# A helical minibinder on the surface of A7UA95

The binder covered a largely helical surface of its target, the protein with UniProt accession A7UA95. Aromatic and aliphatic side chains ran along this face, interspersed with small alanines and polar or charged groups. The 95-residue minibinder met it mainly through its second and third helices.

Target sequence: ASLSLLSISDLVPDLQFIFFWMSNAIEILYFIQQKSPAYMQTIELMDDKAGSKESLLSATISANEEAMTILEEVIMYTFQQCVYYITKTLYVVLPGLLDCNPFGTEPSSEQCRRAAGVCVCAVCVMPEAVRRVVSVFQTTSDLLQQYQVHSEIQSQMFAYLFFFTNVSLFNQLIDKGPARGWFQRSRVLQIQASVKILLDWAKGAGHNHLAQKFFAKFCSTVTILASPPQQLSQMSWKALCAEHPSLKPVQLHRILTQYQLMAELGPLPIWQPSSEDEAYIYRTVDLLESFENH

Starting binder sequence: SLRKRAEELIRKAQELLEKVEELIREAEEKGAPEEVEELLKEAEELAQAAKFLARFALIALERGDPELARLLLEAAKILLDLAEELIKEAERLLE

This is the structural model for those sequences.
Amino acid sequence: ASLSLLSISDLVPDLQFIFFWMSNAIEILYFIQQKSPAYMQTIELMDDKAGSKESLLSATISANEEAMTILEEVIMYTFQQCVYYITKTLYVVLPGLLDCNPFGTEPSSEQCRRAAGVCVCAVCVMPEAVRRVVSVFQTTSDLLQQYQVHSEIQSQMFAYLFFFTNVSLFNQLIDKGPARGWFQRSRVLQIQASVKILLDWAKGAGHNHLAQKFFAKFCSTVTILASPPQQLSQMSWKALCAEHPSLKPVQLHRILTQYQLMAELGPLPIWQPSSEDEAYIYRTVDLLESFENH
Amino acid sequence: SLRKRAEELIRKAQELLEKVEELIREAEEKGAPEEVEELLKEAEELAQAAKFLARFALIALERGDPELARLLLEAAKILLDLAEELIKEAERLLE
Repeated sequence: ASLSLLSISDLVPDLQFIFFWMSNAIEILYFIQQKSPAYMQTIELMDDKAGSKESLLSATISANEEAMTILEEVIMYTFQQCVYYITKTLYVVLPGLLDCNPFGTEPSSEQCRRAAGVCVCAVCVMPEAVRRVVSVFQTTSDLLQQYQVHSEIQSQMFAYLFFFTNVSLFNQLIDKGPARGWFQRSRVLQIQASVKILLDWAKGAGHNHLAQKFFAKFCSTVTILASPPQQLSQMSWKALCAEHPSLKPVQLHRILTQYQLMAELGPLPIWQPSSEDEAYIYRTVDLLESFENH
Repeated sequence: SLRKRAEELIRKAQELLEKVEELIREAEEKGAPEEVEELLKEAEELAQAAKFLARFALIALERGDPELARLLLEAAKILLDLAEELIKEAERLLE
């Protein structure tokens, strides 16, 4: 449907508009927050000849609190609008990370091809599918910087984008992976390489901690699936849970089941859930993640 | 309508800003206490913010977002009402 028209560049005019508004609302909120103590001091120093000092203090406090509450709502509303447009694009481009081959990619531009004997640029050698994802993150970063959006809001936005990426990729892998052959070892290694390109972008952009926190479930899944069979088969269920706390028991169990099948390690279960977790490994309601934030 | 409300708030903000300019000049001529000038500076900043928010509400309406426009106008009115109260107090302190 509209998927053929969705690229981040097509949405830039709407995003520029929303970021402009959000940035201005933040500046007004900041003005009220930073000036409120000064207003109060000015009023407190006034000569209370007409007895109006207490009334003016009360009105100022009430107005500032009400205005700040409403401006926070405006900021949240515009933040959600930005996220809506960005994630609409991410939803379309993220599945390509699961199907692409980063190992066989030639330089993607004439400039990089002519310079290939001298240096290799990560952007120029990445698969088109990975480039589309990185482009969404980079364009978002560029817009946030262009409009000088407060750093806390920038962090919240990237936290959500990594969360969205995590949920989207994890759910697709679990749901469609068996039919698509995504659990085959060669495919998993390709997925791991593609994910590393995005993580390298996050590190270079100063968002490494956010990616590690909010993209953890998919990264853990890929780490497990990419593990050599001799190493993974020697790890206990308890050790795997400790190493991968982002995975729920049902999720870990499903991943290990797929690993055992694809690595041809026989039909007998290798990893025995702890008695504590045994009740939870078949909770299919917990298998897929929700896109809703907590 | 929300458009009519936005235009009224913009007009009110412009009126208050003109009044603040007159009162600042009056305060300087009379050698008024520093507190009067600070009240007037705060009122000016609040009225400018209110005008800015009301103008963005008009833009939100042009883009088909009346919910955002309503929030912006609500904030604009609160700031403008406070600005008006600061102006009244400054007037009282001048005479």

All structures and binding effects described here were inferred by computation, not observed in experiments. In each round, a script chose mutations to the best binder so far, the incumbent, and the variant was compared with it.

## The aromatic patch and the middle of the interface

Round 1 combined F56L+L82M, in helices 2 and 3 respectively, and the modelled interaction probably got weaker. Binder L56 kept the target's F20 and W21 as neighbours, left N24 and formed a backbone hydrogen bond with W21. Binder M82 stayed against target A63 but exchanged T60 for N64, while other helix 3 residues lost contacts with target A67, I70 and V74. The starting design remained the incumbent.

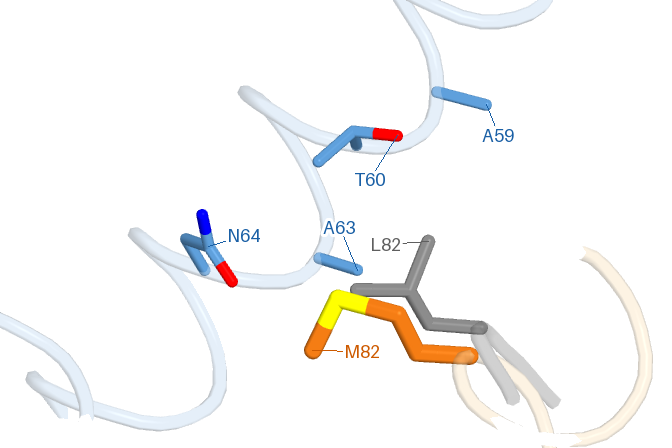
Binder mutation L82M beside target A59, T60, A63 and N64, with the old side chain gray, the new one orange and target residues blue. Throughout, dashed lines are the polar contacts of just the one model drawn; some don't hold up in repeat predictions, and the text doesn't count them.

Round 2 tested F56L alone, and predicted affinity increased. The leucine again lay against target F20 and W21, trading the N24 contact for the backbone hydrogen bond with W21. A smaller hydrophobic side chain may have settled more easily against these bulky rings. F56L was carried forward, and the comparison implicated L82M in the previous result.

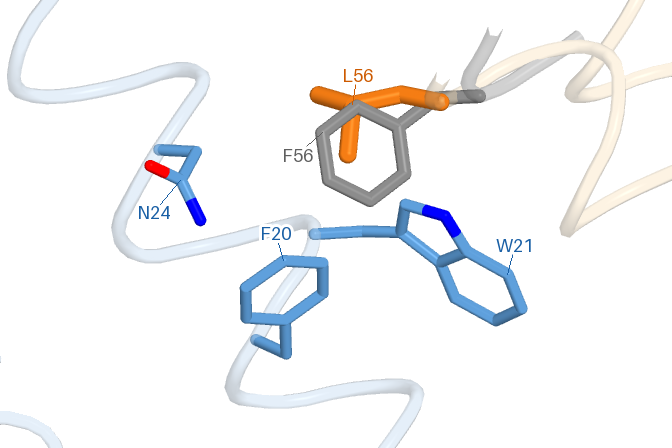
F56L with target F20, W21 and N24.

In round 3, L72M+L79I in helix 3 was predicted to diminish binding. Binder M72 reached target W21 as well as V74, and I79 retained target I32 and A67. However, binder L56 lost its backbone hydrogen bond, and binder I59 parted from target F17. Flexible methionine or β-branched isoleucine may have disturbed the fit, but their effects were not separated. Neither was kept.

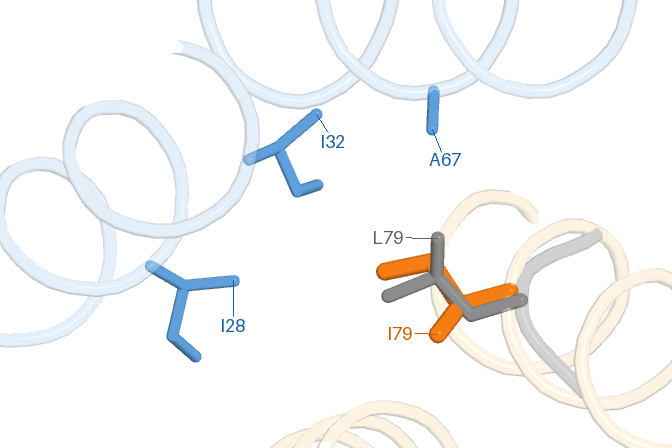
L79I among target I28, I32 and A67.

Round 4 introduced I59L in helix 2 and left predicted affinity about the same. Leucine touched target F20 in addition to isoleucine's partners, F17 and W21. The aromatic patch appeared to accept either isomer, and the incumbent kept I59.

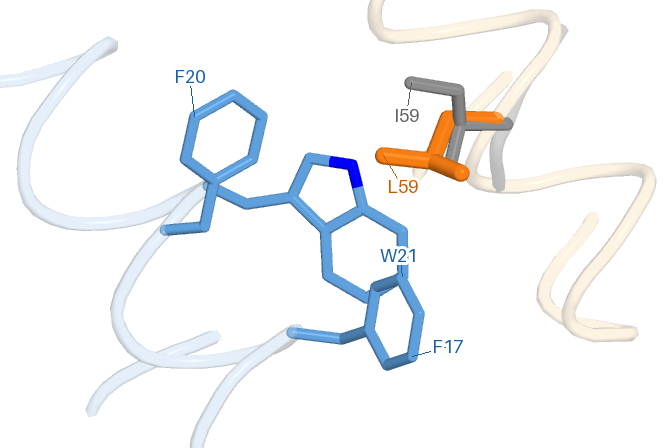
I59L next to target F17, F20 and W21.

With F52Y, also in helix 2, round 5 produced no appreciable predicted change. Phenylalanine had rested against target N24, whereas tyrosine also hydrogen-bonded to it and reached I28. The new bond may only have repaid the cost of displacing water from the polar groups. F52 stayed.

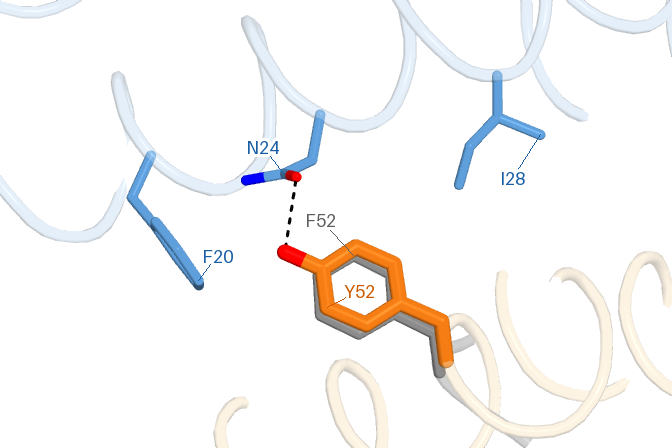
F52Y near target F20, N24 and I28.

## Along helix 3 and the adjoining rim

Round 6 joined F52Q+E85I+E89M, and the modelled interaction held roughly steady. Binder Q52 only grazed target F20 and N24. Late in helix 3, I85 met target A59 more fully than glutamate had, while M89 kept target L56 and gained I43, giving up M46 and a hydrogen bond to S52. Gains and losses may have cancelled, and the incumbent stood.

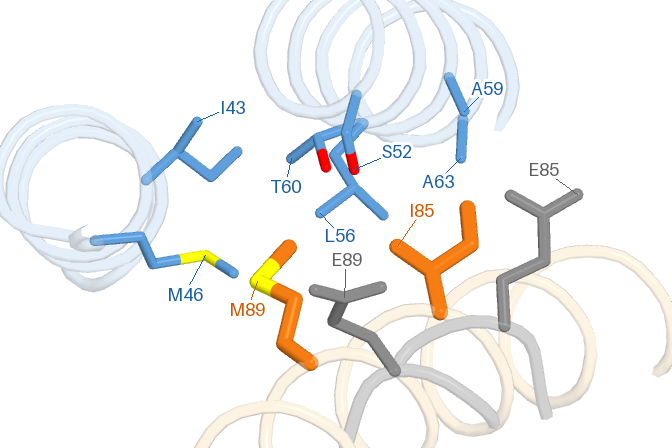
E85I+E89M with target I43, M46, S52, L56 and A59.

Round 7 placed L82W in helix 3, for a slight predicted gain. Leucine had contacted target T60 and A63; tryptophan kept both and extended to I32, Y39 and N64. Its broad, rigid ring plausibly filled room beside the small A63 that an aliphatic chain could not. Contacts elsewhere along the helix were both made and broken, perhaps limiting the benefit. L82W joined the incumbent.

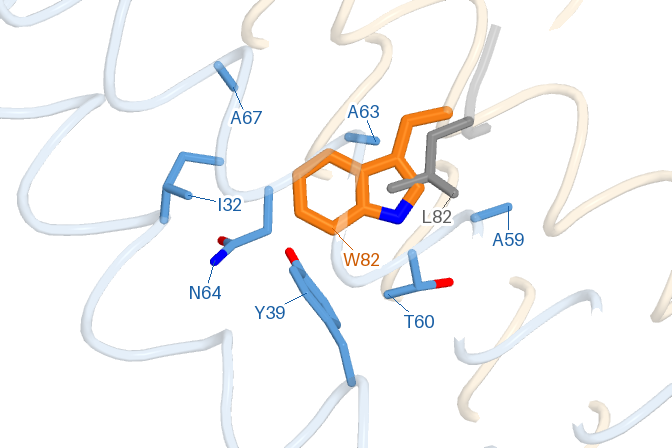
L82W amid target I32, Y39, T60, A63 and N64.

Round 8 paired L68F+W82L, both in helix 3, and predicted affinity decreased sharply. The binder could not be placed reliably, so its new contacts were unknown. Since W82L merely undid a slight gain, L68F was the likely cause of most of the loss. Binder L68 had nestled among target W21, Y77 and T78, where a phenyl ring may not have fitted. The variant was discarded.

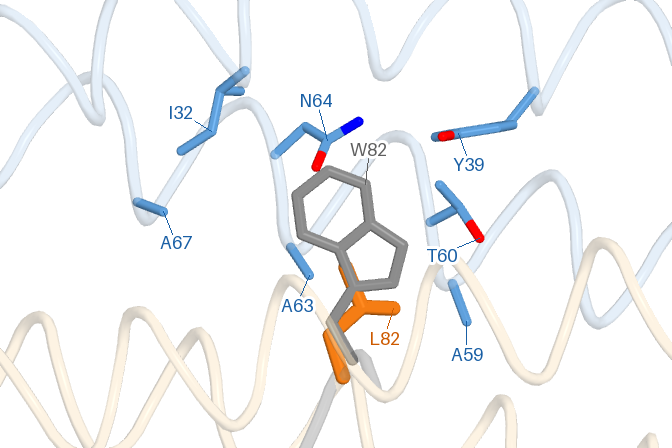
W82L with target I32, Y39, T60, A63 and N64.

The helix 3 mutations of round 9, E67R+E85M+E89R, made little difference to predicted binding. Binder R67 lay against target Y77 as glutamate had, M85 engaged target L56 and A59, and R89 added a hydrogen bond to the backbone of target S52. Possibly offsetting this, binder D65 lost its hydrogen bond to target Q81, and binder E74 approached the like-charged target E73. None was retained.

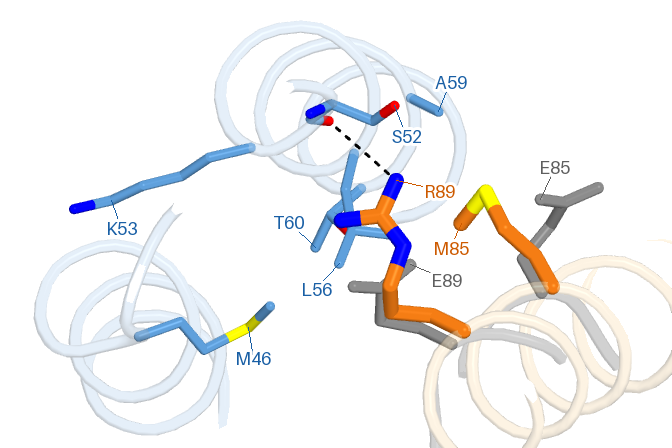
E85M+E89R alongside target M46, S52, L56 and A59.

Round 10 tried E42H+E67F, in helices 2 and 3, with essentially unchanged predicted affinity. Binder H42 remained on target Y39 but lost glutamate's hydrogen bond to T42, while binder E38 formed one instead. Binder F67 touched target Y77, as glutamate and arginine had, suggesting a tolerant position. The incumbent was unchanged.

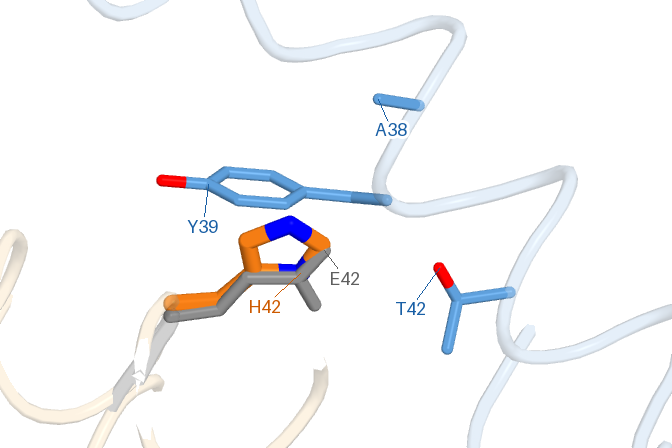
E42H facing target A38, Y39 and T42.

## The region around target Y39 and its flanks

Round 11 brought E42Y+E74R+E85L, and the variant was predicted to bind slightly more tightly. Binder Y42 lay along target K35 and Y39, giving up the hydrogen bond to T42. In helix 3, R74 kept its contact with target I70 and added a salt bridge to E73, while L85 covered target L56 and A59, where glutamate had only brushed L56. Binder E45 lost its salt bridge to target K35. Better charge pairing and more hydrophobic cover could each have helped, and all three mutations were carried forward together.

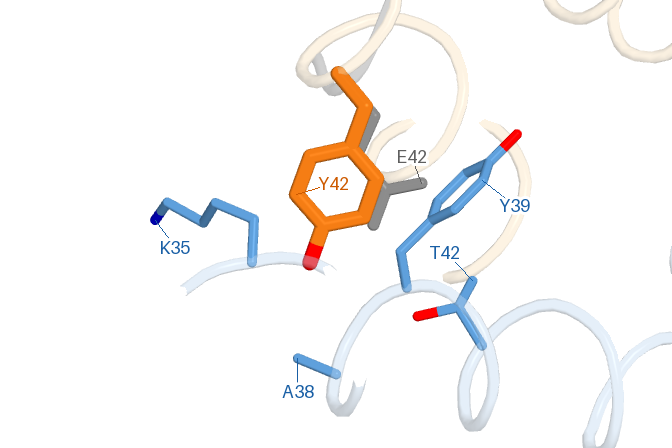
E42Y beside target K35, A38, Y39 and T42.

In round 12, F52V+L72I made the modelled interaction weaker. Binder V52 scarcely reached target N24, whereas I72 preserved leucine's contact with target V74. Farther away, binder L39 and L93 both separated from target M46. Both new residues were β-branched, a shape that helices tend to disfavor, but neither could be blamed alone. The pair was dropped.

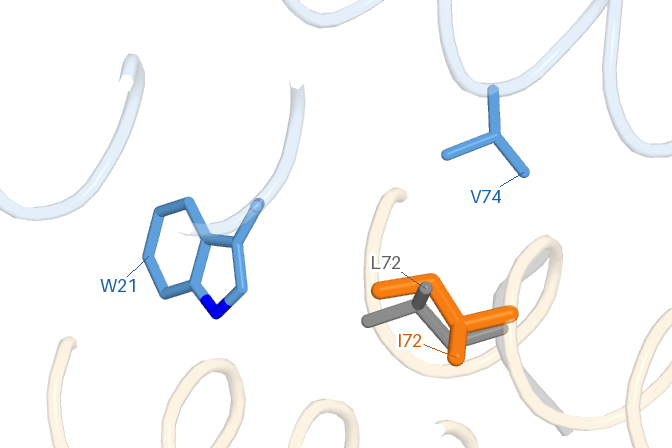
L72I with target W21 and V74.

Round 13 applied Y42E+L58E+W82I, and the result was a predicted loss. Binder I82 kept only target Y39 and A63 from tryptophan's wide footprint, although the restored E42 formed a salt bridge with target K35. Position 58 in helix 2 had no consistent target contact before or after, so any effect there was presumably indirect. Reduced packing at 82 was a plausible but unisolated cause, and the incumbent held.

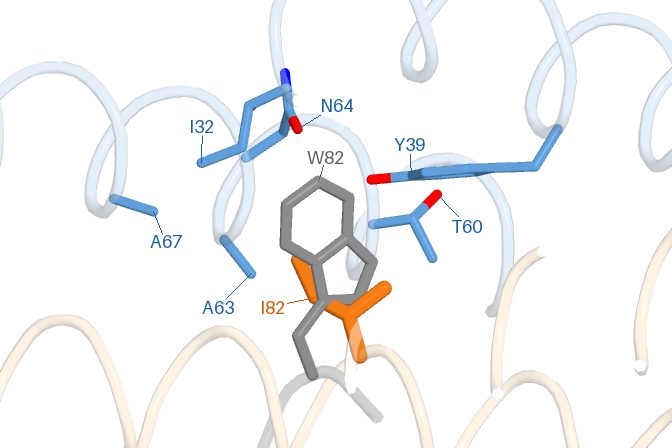
W82I among target I32, Y39, T60, A63, N64 and A67.

Round 14 restored starting residues through Y42E+R74E+W82L, and the variant was predicted to bind slightly more weakly. Binder E42 regained its hydrogen bond to target T42, E74 lacked the salt bridge to target E73, and L82 reached only target T60 and A63. Binder E45 recovered its salt bridge with target K35, perhaps softening the loss. The modest decline agreed with L68F being the main burden in round 8. These reversions were not kept.

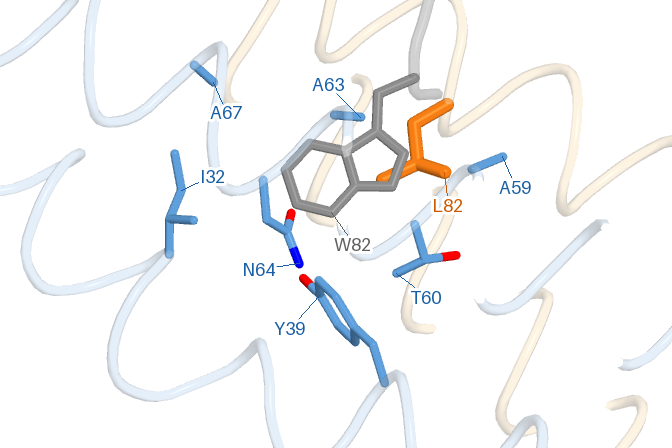
W82L near target I32, Y39, T60, A63 and A67.

## The interface as a whole

The best design was the incumbent from round 11, carrying E42Y+F56L+E74R+L82W+E85L. It was predicted to bind far more tightly than the starting binder, and its interface was modelled with confidence.

Final binder sequence: SLRKRAEELIRKAQELLEKVEELIREAEEKGAPEEVEELLKYAEELAQAAKFLARLALIALERGDPELARLLLRAAKILLDWAELLIKEAERLLE

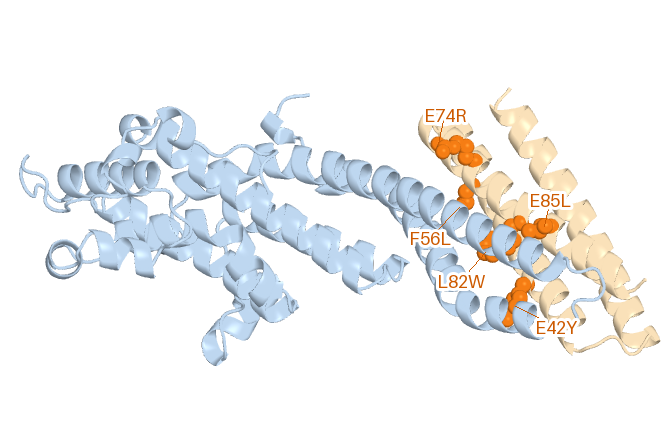
The whole final complex, with the target pale blue, the binder pale orange and side chains that differ from the start as orange spheres.

The predictions favored a long hydrophobic face with side chains sized to each site. Against the target's F17, F20 and W21, they preferred leucine to phenylalanine at binder position 56 and accepted isoleucine or leucine at 59. Between target I32, Y39 and A63, they slightly preferred the large ring of tryptophan at binder position 82. Tyrosine at 42, arginine at 74 and leucine at 85 were modestly favored as a group. Binder R63 and D65 supplied polar links to target D14 and Y77 respectively, though neither was varied.

The predictions argued most strongly against replacing binder L68 with phenylalanine, and more tentatively against methionine at 82. They also disfavored L72M+L79I, F52V+L72I and Y42E+L58E+W82I, which supported keeping leucines at 72 and 79 and the tryptophan at 82. Extra contacts alone, as with binder Y52 or L59, brought no predicted advantage.